The target is a STAS domain-containing protein from an Anaerolineae bacterium.

Target sequence: MFKYHWDDEEKTVFRIIIRPPVIMGEVRDNLSPIYDMLDSVTHDVFVLVDVGNFMGLPPGIAGLAKDIMKNKRAHVPMHIIIGEGNSLKIGYNIVKLAAPRLAERMRIVSTDAEANTLIADYRKSHPPR

Starting binder, the first incumbent: MLTKEEKEEILEKDLRPYYEAIKENHGNSSKEELEEFIKFLEKDSEEIAKKFRKVLKYIKKSGKSVEEFVKEIDNQ

A model of the two together, with the target as the first chain:
Amino acid sequence: MFKYHWDDEEKTVFRIIIRPPVIMGEVRDNLSPIYDMLDSVTHDVFVLVDVGNFMGLPPGIAGLAKDIMKNKRAHVPMHIIIGEGNSLKIGYNIVKLAAPRLAERMRIVSTDAEANTLIADYRKSHPPR
Amino acid sequence: MLTKEEKEEILEKDLRPYYEAIKENHGNSSKEELEEFIKFLEKDSEEIAKKFRKVLKYIKKSGKSVEEFVKEIDNQ
Repeated sequence: MFKYHWDDEEKTVFRIIIRPPVIMGEVRDNLSPIYDMLDSVTHDVFVLVDVGNFMGLPPGIAGLAKDIMKNKRAHVPMHIIIGEGNSLKIGYNIVKLAAPRLAERMRIVSTDAEANTLIADYRKSHPPR
Repeated sequence: MLTKEEKEEILEKDLRPYYEAIKENHGNSSKEELEEFIKFLEKDSEEIAKKFRKVLKYIKKSGKSVEEFVKEIDNQ
């Protein structure tokens, strides 16, 4: 299952929800619509990727990470992965190896509350003009 | 047994990230489990898998388990 939406009316937090089975073709087919939604605003957007209990490592993570890195948006300062599991830690190391500039913008947390703390901390150190 | 030069190669910039990934994610894996992971990655990125395979070749040459190898390298 792969779904996405704006969490807020101001369109500052974009949520992607991924649950097994993870079909890489579905993920890739939705990148263009997601980029269109991110490009519909000019202010900073935090992308939250909710993977839950990540139970297994889907094939194609390195290739996907490289594609996302090539299409990075300057107004998306942080990708926050919300999830748990050893497979998530392994996947993050693959991203660090395949797409280091993307990995620099990534954070991994276990809960929405932790994600909100990262967003709040970022906003304090980067106040809007 | 690894030479001093071979141990230093693992910790050089080119292989170090791959060694660190093995230590972090596969430190308790058998060499066979690590081999299977590398084969899985080959379908996605030959470049990344090749670097992991270089580290695995050094682990195999050492005659040690992955866990023992990591302890030895980290104590250098």

Every structure and every statement about binding here comes from computer prediction; no assay has measured any of it.

The first mutant carries A21F, F40W and S45D. In the starting binder, Ala21 on helix 2 rests on the target's Asn93, Phe40 on helix 3 covers the target's Leu57 and Pro59, and Ser45, in the loop after helix 3, has only marginal contact with the target's Ala62 and Lys66. The likely effect of the three edits together is that predicted binding gets stronger, so this mutant becomes the incumbent. Phe21 now reaches the target's Asn93, Ile94 and Leu97, Trp40 adds Ile94 to its earlier contacts, and Asp45 forms a salt bridge with Lys66. Binder residues Phe37 and Leu41 each give up a contact, with Ile90 and Ile94 respectively. A plausible reading is that more buried hydrophobic surface and a new charge pair outweigh those losses, though the trial cannot divide the credit.

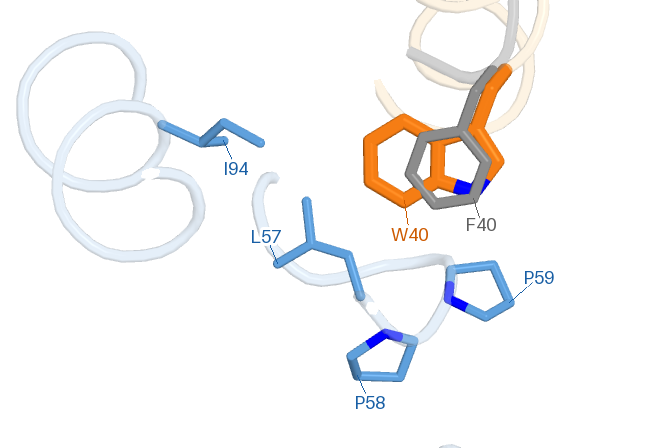
Close-up of F40W, with the old side chain gray, the new one orange, and target residues Leu57, Pro58, Pro59 and Ile94 blue. The close-ups each come from a single predicted structure, whose polar contacts are dashed; only those that persist from model to model count as bonds in the text.

The next mutant combines H26F, W40Y and K60L. His26 on helix 2 and Lys60 on helix 4 have no steady contact with the target, while Trp40 lies against the target's Leu57, Pro59 and Ile94. With these edits in place, the binder plausibly binds the target better, according to the model, and all three are carried forward. Phe26 and Leu60 still touch nothing on the target. Tyr40 covers Leu57 and Pro58 and hydrogen-bonds to the backbone of Pro58. Tyrosine keeps an aromatic ring and adds a polar hydroxyl, which probably suits this spot, but the two edits away from the interface may also contribute.

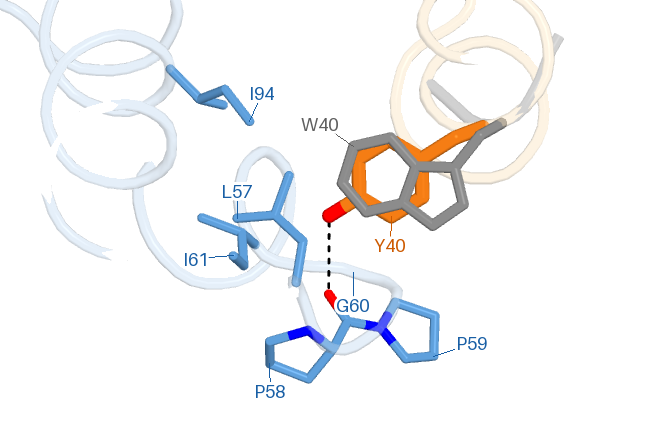
Close-up of W40Y, with target residues Leu57, Pro58, Pro59, Gly60, Ile61 and Ile94.

Now take E24V, Y40W and D45N. In the incumbent, Glu24 on helix 2 lies along the target's Lys89, Tyr40 holds Leu57 and Pro58, and Asp45 pairs with Lys66. In this variant, the predicted interaction with the target is greatly weakened, and the incumbent stays. The model no longer settles on one placement of the binder, so there are no new contacts to read. Two of the edits remove negative charges that face target lysines, which probably hurts; how much Y40W adds is unknown.

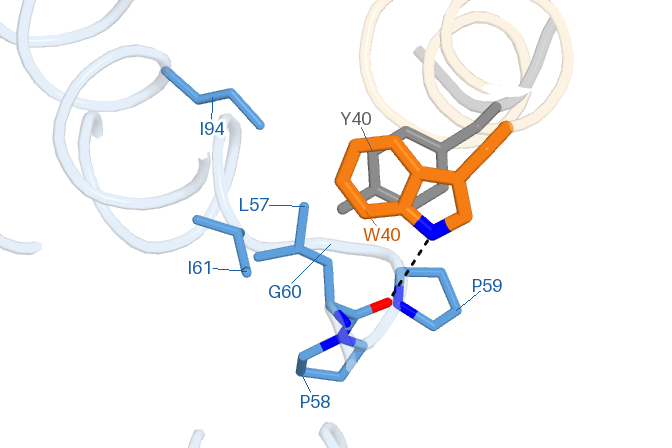
Close-up of Y40W, with target residues Leu57, Pro58, Pro59, Gly60, Ile61 and Ile94.

The next mutant has F21A and E24D, neighbors on helix 2. Phe21 covers the target's Asn93, Ile94 and Leu97, and Glu24 lies along Lys89. Change: F21A with E24D. Predicted verdict: strongly destabilizing for binding, so neither edit is kept. The binder's position on the target becomes uncertain. Alanine gives up most of the hydrophobic surface of phenylalanine, and aspartate keeps the charge of glutamate on a shorter side chain. Either loss could matter, and the pair does not separate them.

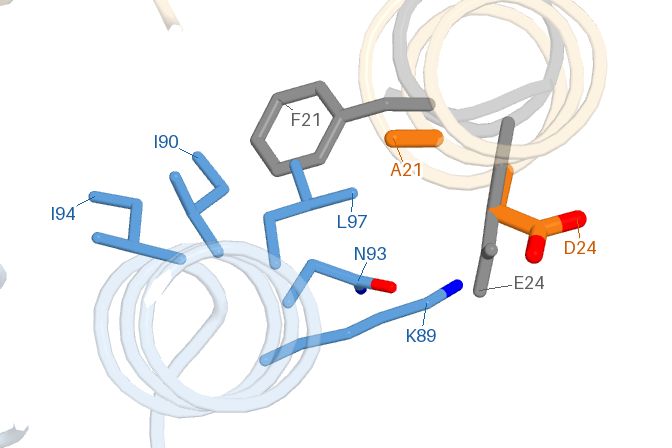
Close-up of F21A and E24D, with target residues Lys89, Ile90, Asn93, Ile94 and Leu97.

Consider L15F, E36N and Y40E. Leu15 on helix 2 and Glu36 on helix 3 have no steady target contact; Tyr40 has its packing on Leu57 and Pro58 and its hydrogen bond to the Pro58 backbone. The predicted effect on the binder's hold on the target is looser, and the incumbent stands. Phe15 and Asn36 still touch nothing, and Glu40 makes no steady contact either. A charged side chain is probably a poor match for this hydrophobic patch, although the other two edits could also play a part.

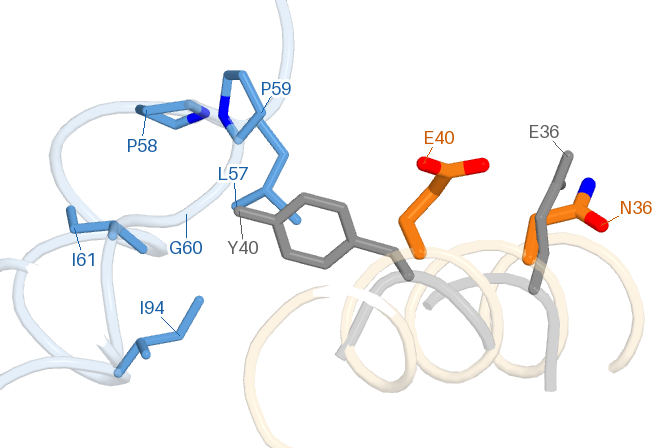
Close-up of Y40E and E36N, with target residues Leu57, Pro58, Pro59, Gly60, Ile61 and Ile94.

This mutant changes three helix 3 residues: Y40H, L41W and D44E. Tyr40 makes its usual contacts with Leu57 and Pro58. Leu41 only grazes the target's Ile94. Asp44 packs on Gly60 and Ala62 and hydrogen-bonds to the backbone of Ile61, Ala62 and Gly63. The likely effect is that predicted binding gets much weaker, and the incumbent is unchanged. No dependable placement emerges. Glutamate has the same charge as aspartate but is longer, which may disturb a closely fitted spot; the trial cannot say whether that edit or its companions do the damage.

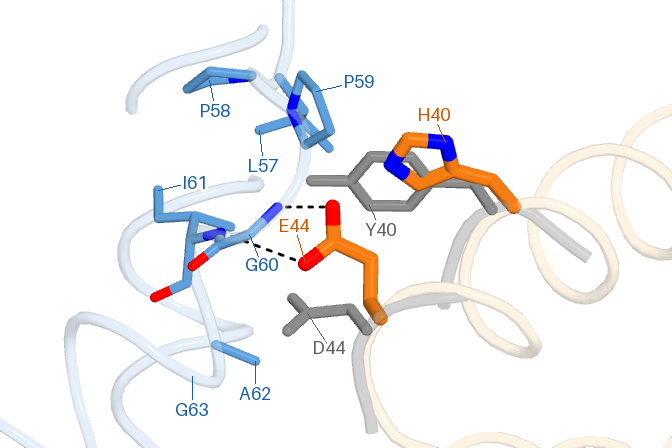
Close-up of D44E and Y40H, with target residues Leu57, Pro58, Pro59, Gly60, Ile61, Ala62 and Gly63.

Next come E24K, F37Y and D45N. Glu24 lies along the target's Lys89, Phe37 on helix 3 packs among Leu57, Ile90 and Ile94, and Asp45 holds Lys66 through a salt bridge. With these edits in place, the binder plausibly binds the target far worse, in the model's estimate, so the incumbent remains. The predicted pose is not trustworthy enough to list contacts. The likeliest trouble is electrostatic: Lys24 would set a positive charge near another one, and Asn45 cannot form a salt bridge. F37Y cannot be judged separately.

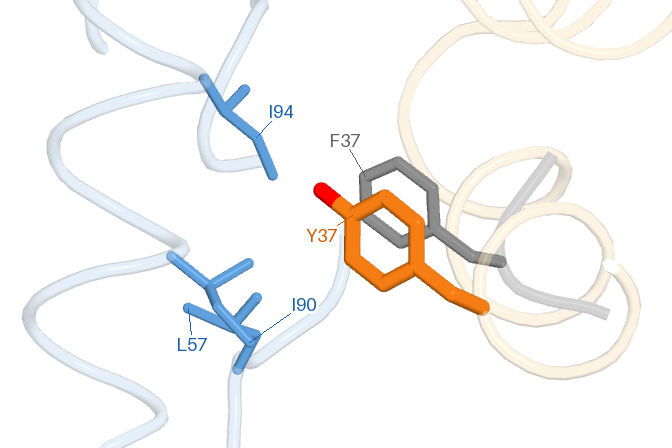
Close-up of F37Y, with target residues Leu57, Ile90 and Ile94.

E24K returns, this time with I48P. Glu24 again starts against the target's Lys89, and Ile48 on helix 4 packs on Ala98. In this variant, the modelled interaction with the target is severely weakened, and nothing is carried forward. Once more the model cannot place the binder with confidence. Proline tends to disrupt helices, so I48P may harm the binder's own fold as well as its contact, while E24K again brings like charges together. Both explanations remain open.

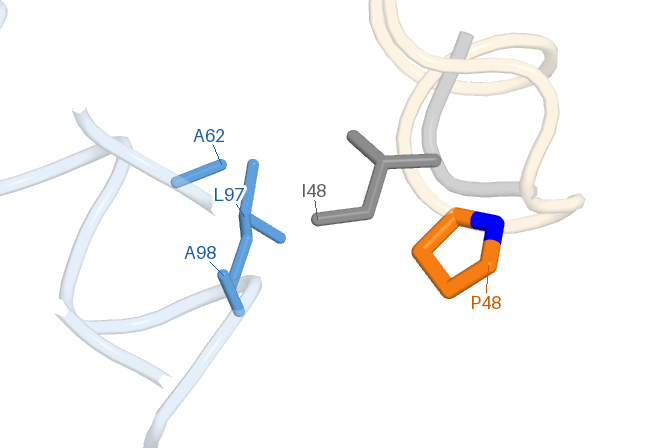
Close-up of I48P, with target residues Ala62, Leu97 and Ala98.

The next mutant holds N25I, Y40F and F52T. Asn25 on helix 2 packs on the target's Ile90 and hydrogen-bonds to Asn93; Tyr40 has its Leu57 and Pro58 contacts; Phe52 on helix 4 packs on Leu97. Change: N25I, Y40F and F52T. Computed verdict: strongly destabilizing for binding, and the incumbent holds. The new contacts cannot be read reliably. Isoleucine and phenylalanine lack the polar groups they replace, and threonine offers less hydrophobic surface than phenylalanine, so several small losses may add up.

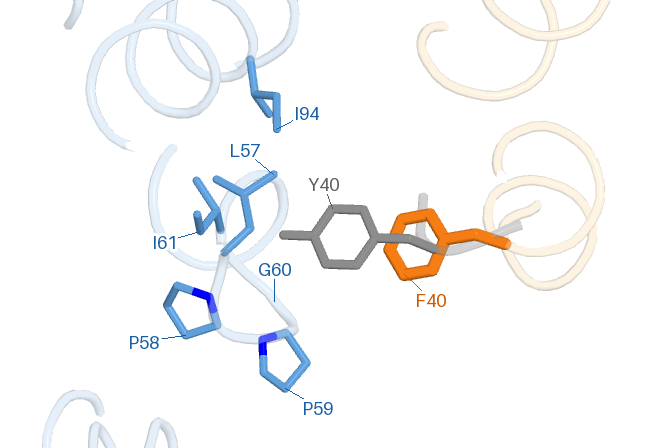
Close-up of Y40F, the variant laid onto the earlier design's pose, with target residues Leu57, Pro58, Pro59, Gly60, Ile61 and Ile94.

Y40F appears again, now with D44E. As before, Tyr40 packs on Leu57 and Pro58 and hydrogen-bonds to the Pro58 backbone, while Asp44 packs on Gly60 and Ala62 and bonds to the backbone of Ile61, Ala62 and Gly63. The predicted effect on the binder's hold is much looser, so both edits are dropped. This time the contacts are readable. Phe40 keeps only Leu57. Glu44 packs on Pro59 and Gly60 and bonds to the backbone of Gly60, Ile61 and Ala62. The lost tyrosine hydroxyl and the shifted acid network are both plausible causes.

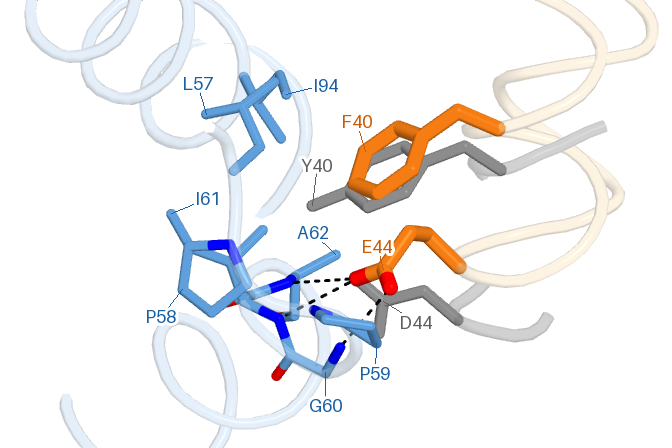
Close-up of D44E and Y40F, with target residues Leu57, Pro58, Pro59, Gly60, Ile61, Ala62 and Ile94.

Now consider E8R on helix 1, S62T on helix 4 and F69L on helix 5. None of the three original residues steadily touches the target. The likely effect of this set is that predicted binding gets weaker, and the incumbent stays. The replacements touch nothing on the target either, so the contacts do not explain the result. An effect on the binder's own fold is possible, but nothing here shows it.

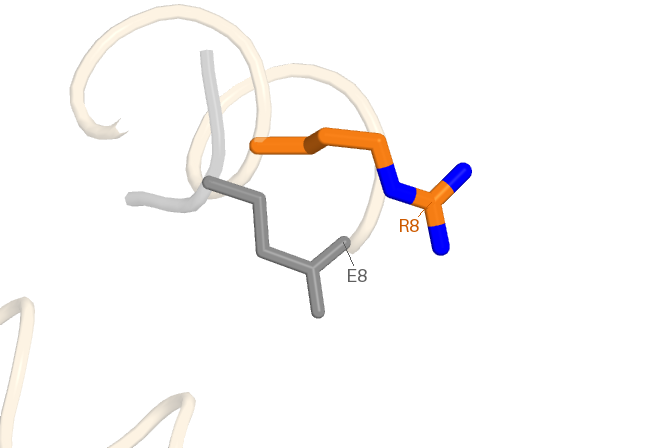
Close-up of E8R, the old binder laid onto the new pose, with no target residue close enough to be drawn.

The next mutant pairs E24S with F37R. Glu24 lies along the target's Lys89, and Phe37 packs on Leu57, Ile90 and Ile94. With both edits in place, the binder plausibly binds the target far worse, as modelled, and the incumbent is kept. No reliable pose comes out. Arginine would bring a positive charge to a hydrophobic cluster, and serine removes the negative charge near Lys89. Each probably costs something, in unknown proportion.

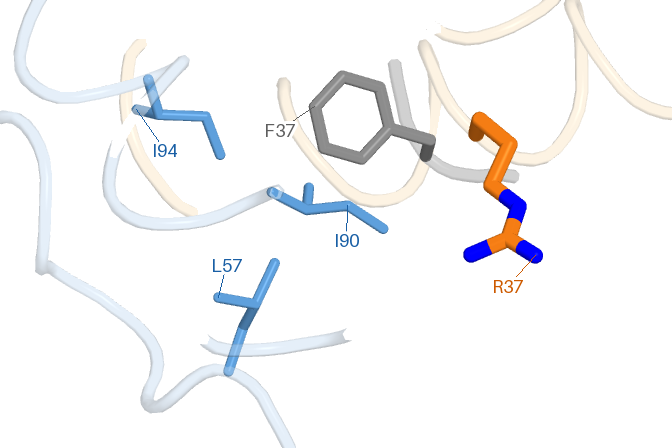
Close-up of F37R, with target residues Leu57, Ile90 and Ile94.

P17F and N25Y come next, both on helix 2. Pro17 makes only slight contact with the target's Leu97, whereas Asn25 packs on Ile90 and hydrogen-bonds to Asn93. In this variant, the predicted interaction with the target is weakened by a large margin, so neither edit is adopted. The model loses its confident placement. Both new side chains are much bulkier than the old ones and may not fit in the space available, but that is only an inference.

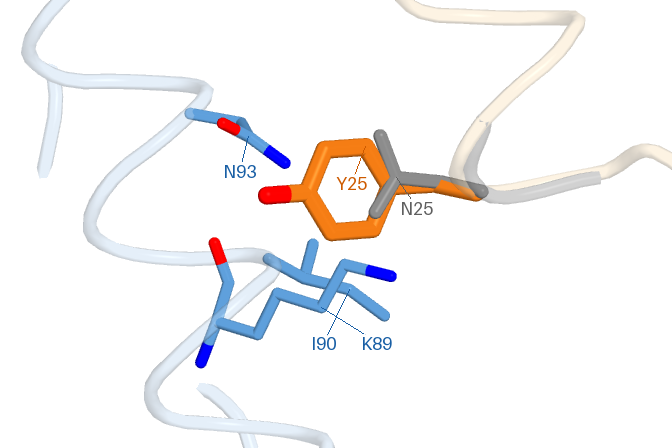
Close-up of N25Y, the variant laid onto the earlier design's pose, with target residues Lys89, Ile90 and Asn93.

This mutant has Y18D, Y40V and I48V. Tyr18 on helix 2 packs on the target's Leu97, Tyr40 makes its Leu57 and Pro58 contacts, and Ile48 packs on Ala98. Change: Y18D, Y40V and I48V. Predicted verdict: strongly destabilizing for binding, and the incumbent stays. The binder shifts on the target. Asp18 touches nothing steadily, Val40 packs on Leu57, Ile90 and Ile94, and Val48 just reaches Leu97. Phe21 and Asn25 pick up contacts with the target's Lys96, and Phe26 gains Asn93, but Glu24 lets go of Lys89. New contacts evidently do not guarantee a better prediction; a charged residue facing Leu97 is one likely cost.

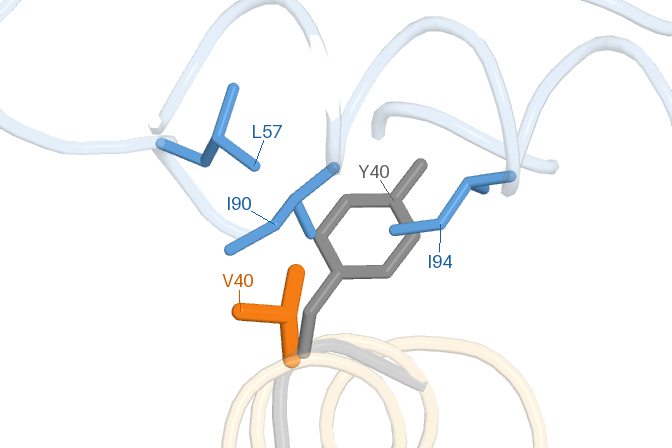
Close-up of Y40V, the old binder laid onto the new pose, with target residues Leu57, Ile90 and Ile94.

Next, E24D, F37Q and I48N. Glu24 lies along Lys89, Phe37 packs among Leu57, Ile90 and Ile94, and Ile48 packs on Ala98. The computed effect on the binder's hold on the target is much looser, and the incumbent is retained. The pose is again too uncertain for reading contacts. Two hydrophobic side chains give way to polar amides where the target is greasy, a probable weakness, with E24D as a further possible contributor.

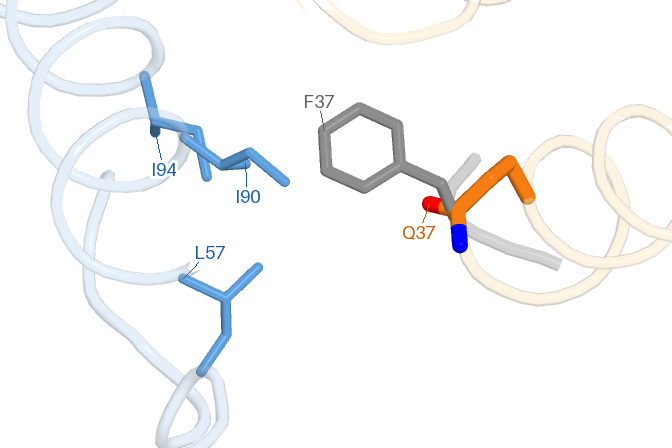
Close-up of F37Q, the variant laid onto the earlier design's pose, with target residues Leu57, Ile90 and Ile94.

Helix 3 changes at three places in F37K, Y40L and D44Y. Phe37 packs on Leu57, Ile90 and Ile94; Tyr40 holds Leu57 and Pro58; Asp44 bonds to the backbone of Ile61, Ala62 and Gly63. The likely effect is that predicted binding gets far weaker, so the incumbent remains. No settled interface is predicted. A charge replaces a hydrophobic ring at 37, and a bulky ring replaces a small acid at 44. Both look unfavorable, but the edits are not tested apart.

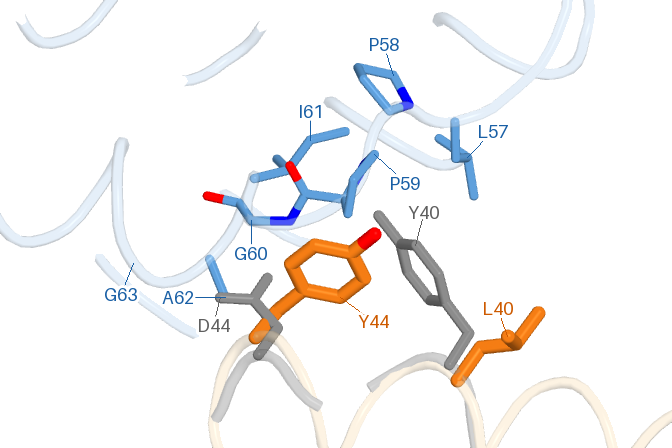
Close-up of D44Y and Y40L, the variant laid onto the earlier design's pose, with target residues Leu57, Pro58, Pro59, Gly60, Ile61, Ala62 and Gly63.

The next mutant contains F21H, L41M and D44S. Phe21 covers Asn93, Ile94 and Leu97, Leu41 grazes Ile94, and Asp44 packs on Gly60 and Ala62 while bonding to the nearby backbone. With these edits, the binder plausibly binds the target far worse, by the model's reckoning, and none is kept. Its placement is unresolved. Histidine is more polar than phenylalanine, and serine lacks the acid's charge; either change may weaken an important contact.

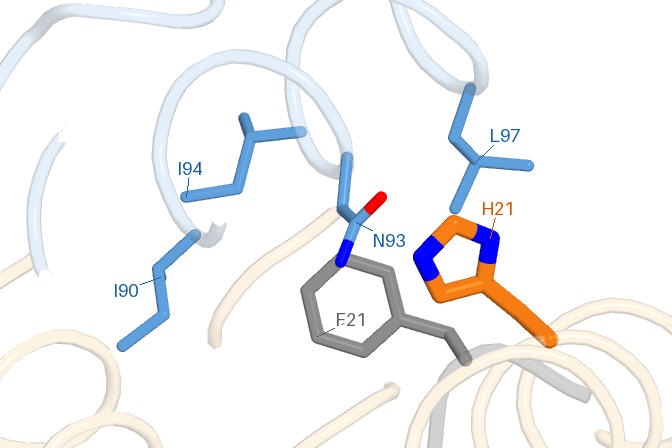
Close-up of F21H, with target residues Ile90, Asn93, Ile94 and Leu97.

Finally, E12S and N25D. Glu12, in a loop, has no steady target contact, and Asn25 packs on Ile90 and hydrogen-bonds to Asn93. In this variant, the predicted interaction with the target is strengthened, and both edits join the incumbent. Ser12 still touches nothing. Asp25 keeps the Ile90 and Asn93 contacts and adds a salt bridge with Lys89. The added negative charge beside a lysine is the likely reason, though E12S is not ruled out as a contributor.

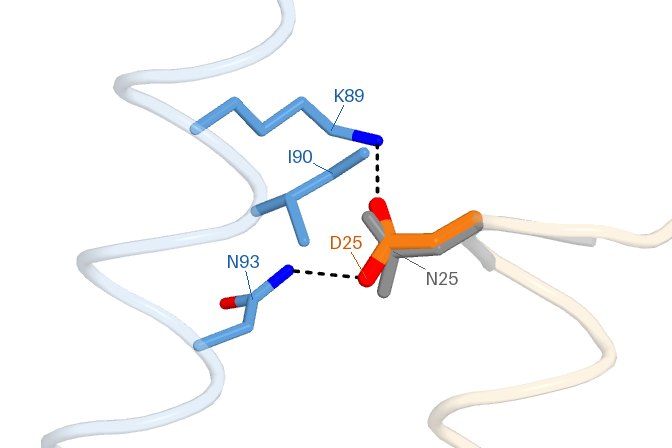
Close-up of N25D, with target residues Lys89, Ile90 and Asn93.

This last mutant is the overall best, and it is predicted to bind far better than the starting binder. It carries E12S, A21F, N25D, H26F, F40Y, S45D and K60L.

Final binder: MLTKEEKEEILSKDLRPYYEFIKEDFGNSSKEELEEFIKYLEKDDEEIAKKFRKVLKYILKSGKSVEEFVKEIDNQ

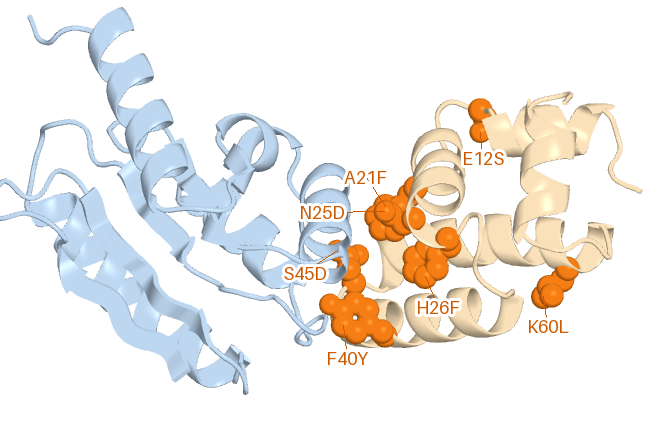
The whole final complex, target pale blue and binder pale orange, with the side chains that differ from the start shown as orange spheres.

What does this target want from a binder? Every mutant here combines edits, so these lessons are what the predictions favor, not isolated proofs. Along the target's Ile90, Ile94 and Leu97, they favor hydrophobic side chains: Phe at 21 and 37, with Tyr18 and Phe52 on Leu97 and Ile48 on neighboring Ala98. Polar, charged or much smaller replacements there all fall in losing sets. Even the mild F37Y and I48V do, though their companions may be to blame.

At 40, beside Leu57 and Pro58, Tyr has the best support, since it combines a ring with a hydrogen bond. Trp and Phe served in earlier incumbents, but neither has improved on Tyr, and Glu loses contact altogether. At 44, keep Asp, which fits the backbone of residues 61 to 63; Glu, Ser and Tyr all appear only in much weaker mutants.

The target's lysines call for acids: Glu24 and Asp25 near Lys89, and Asp45 near Lys66. Avoid lysine at 24, and be wary even of the shorter Asp there. At 25, avoid the bulkier Ile and Tyr. Lastly, residues far from the interface are not free to change at will: one set of edits that touches nothing on the target still weakens the prediction, for reasons the contacts leave open.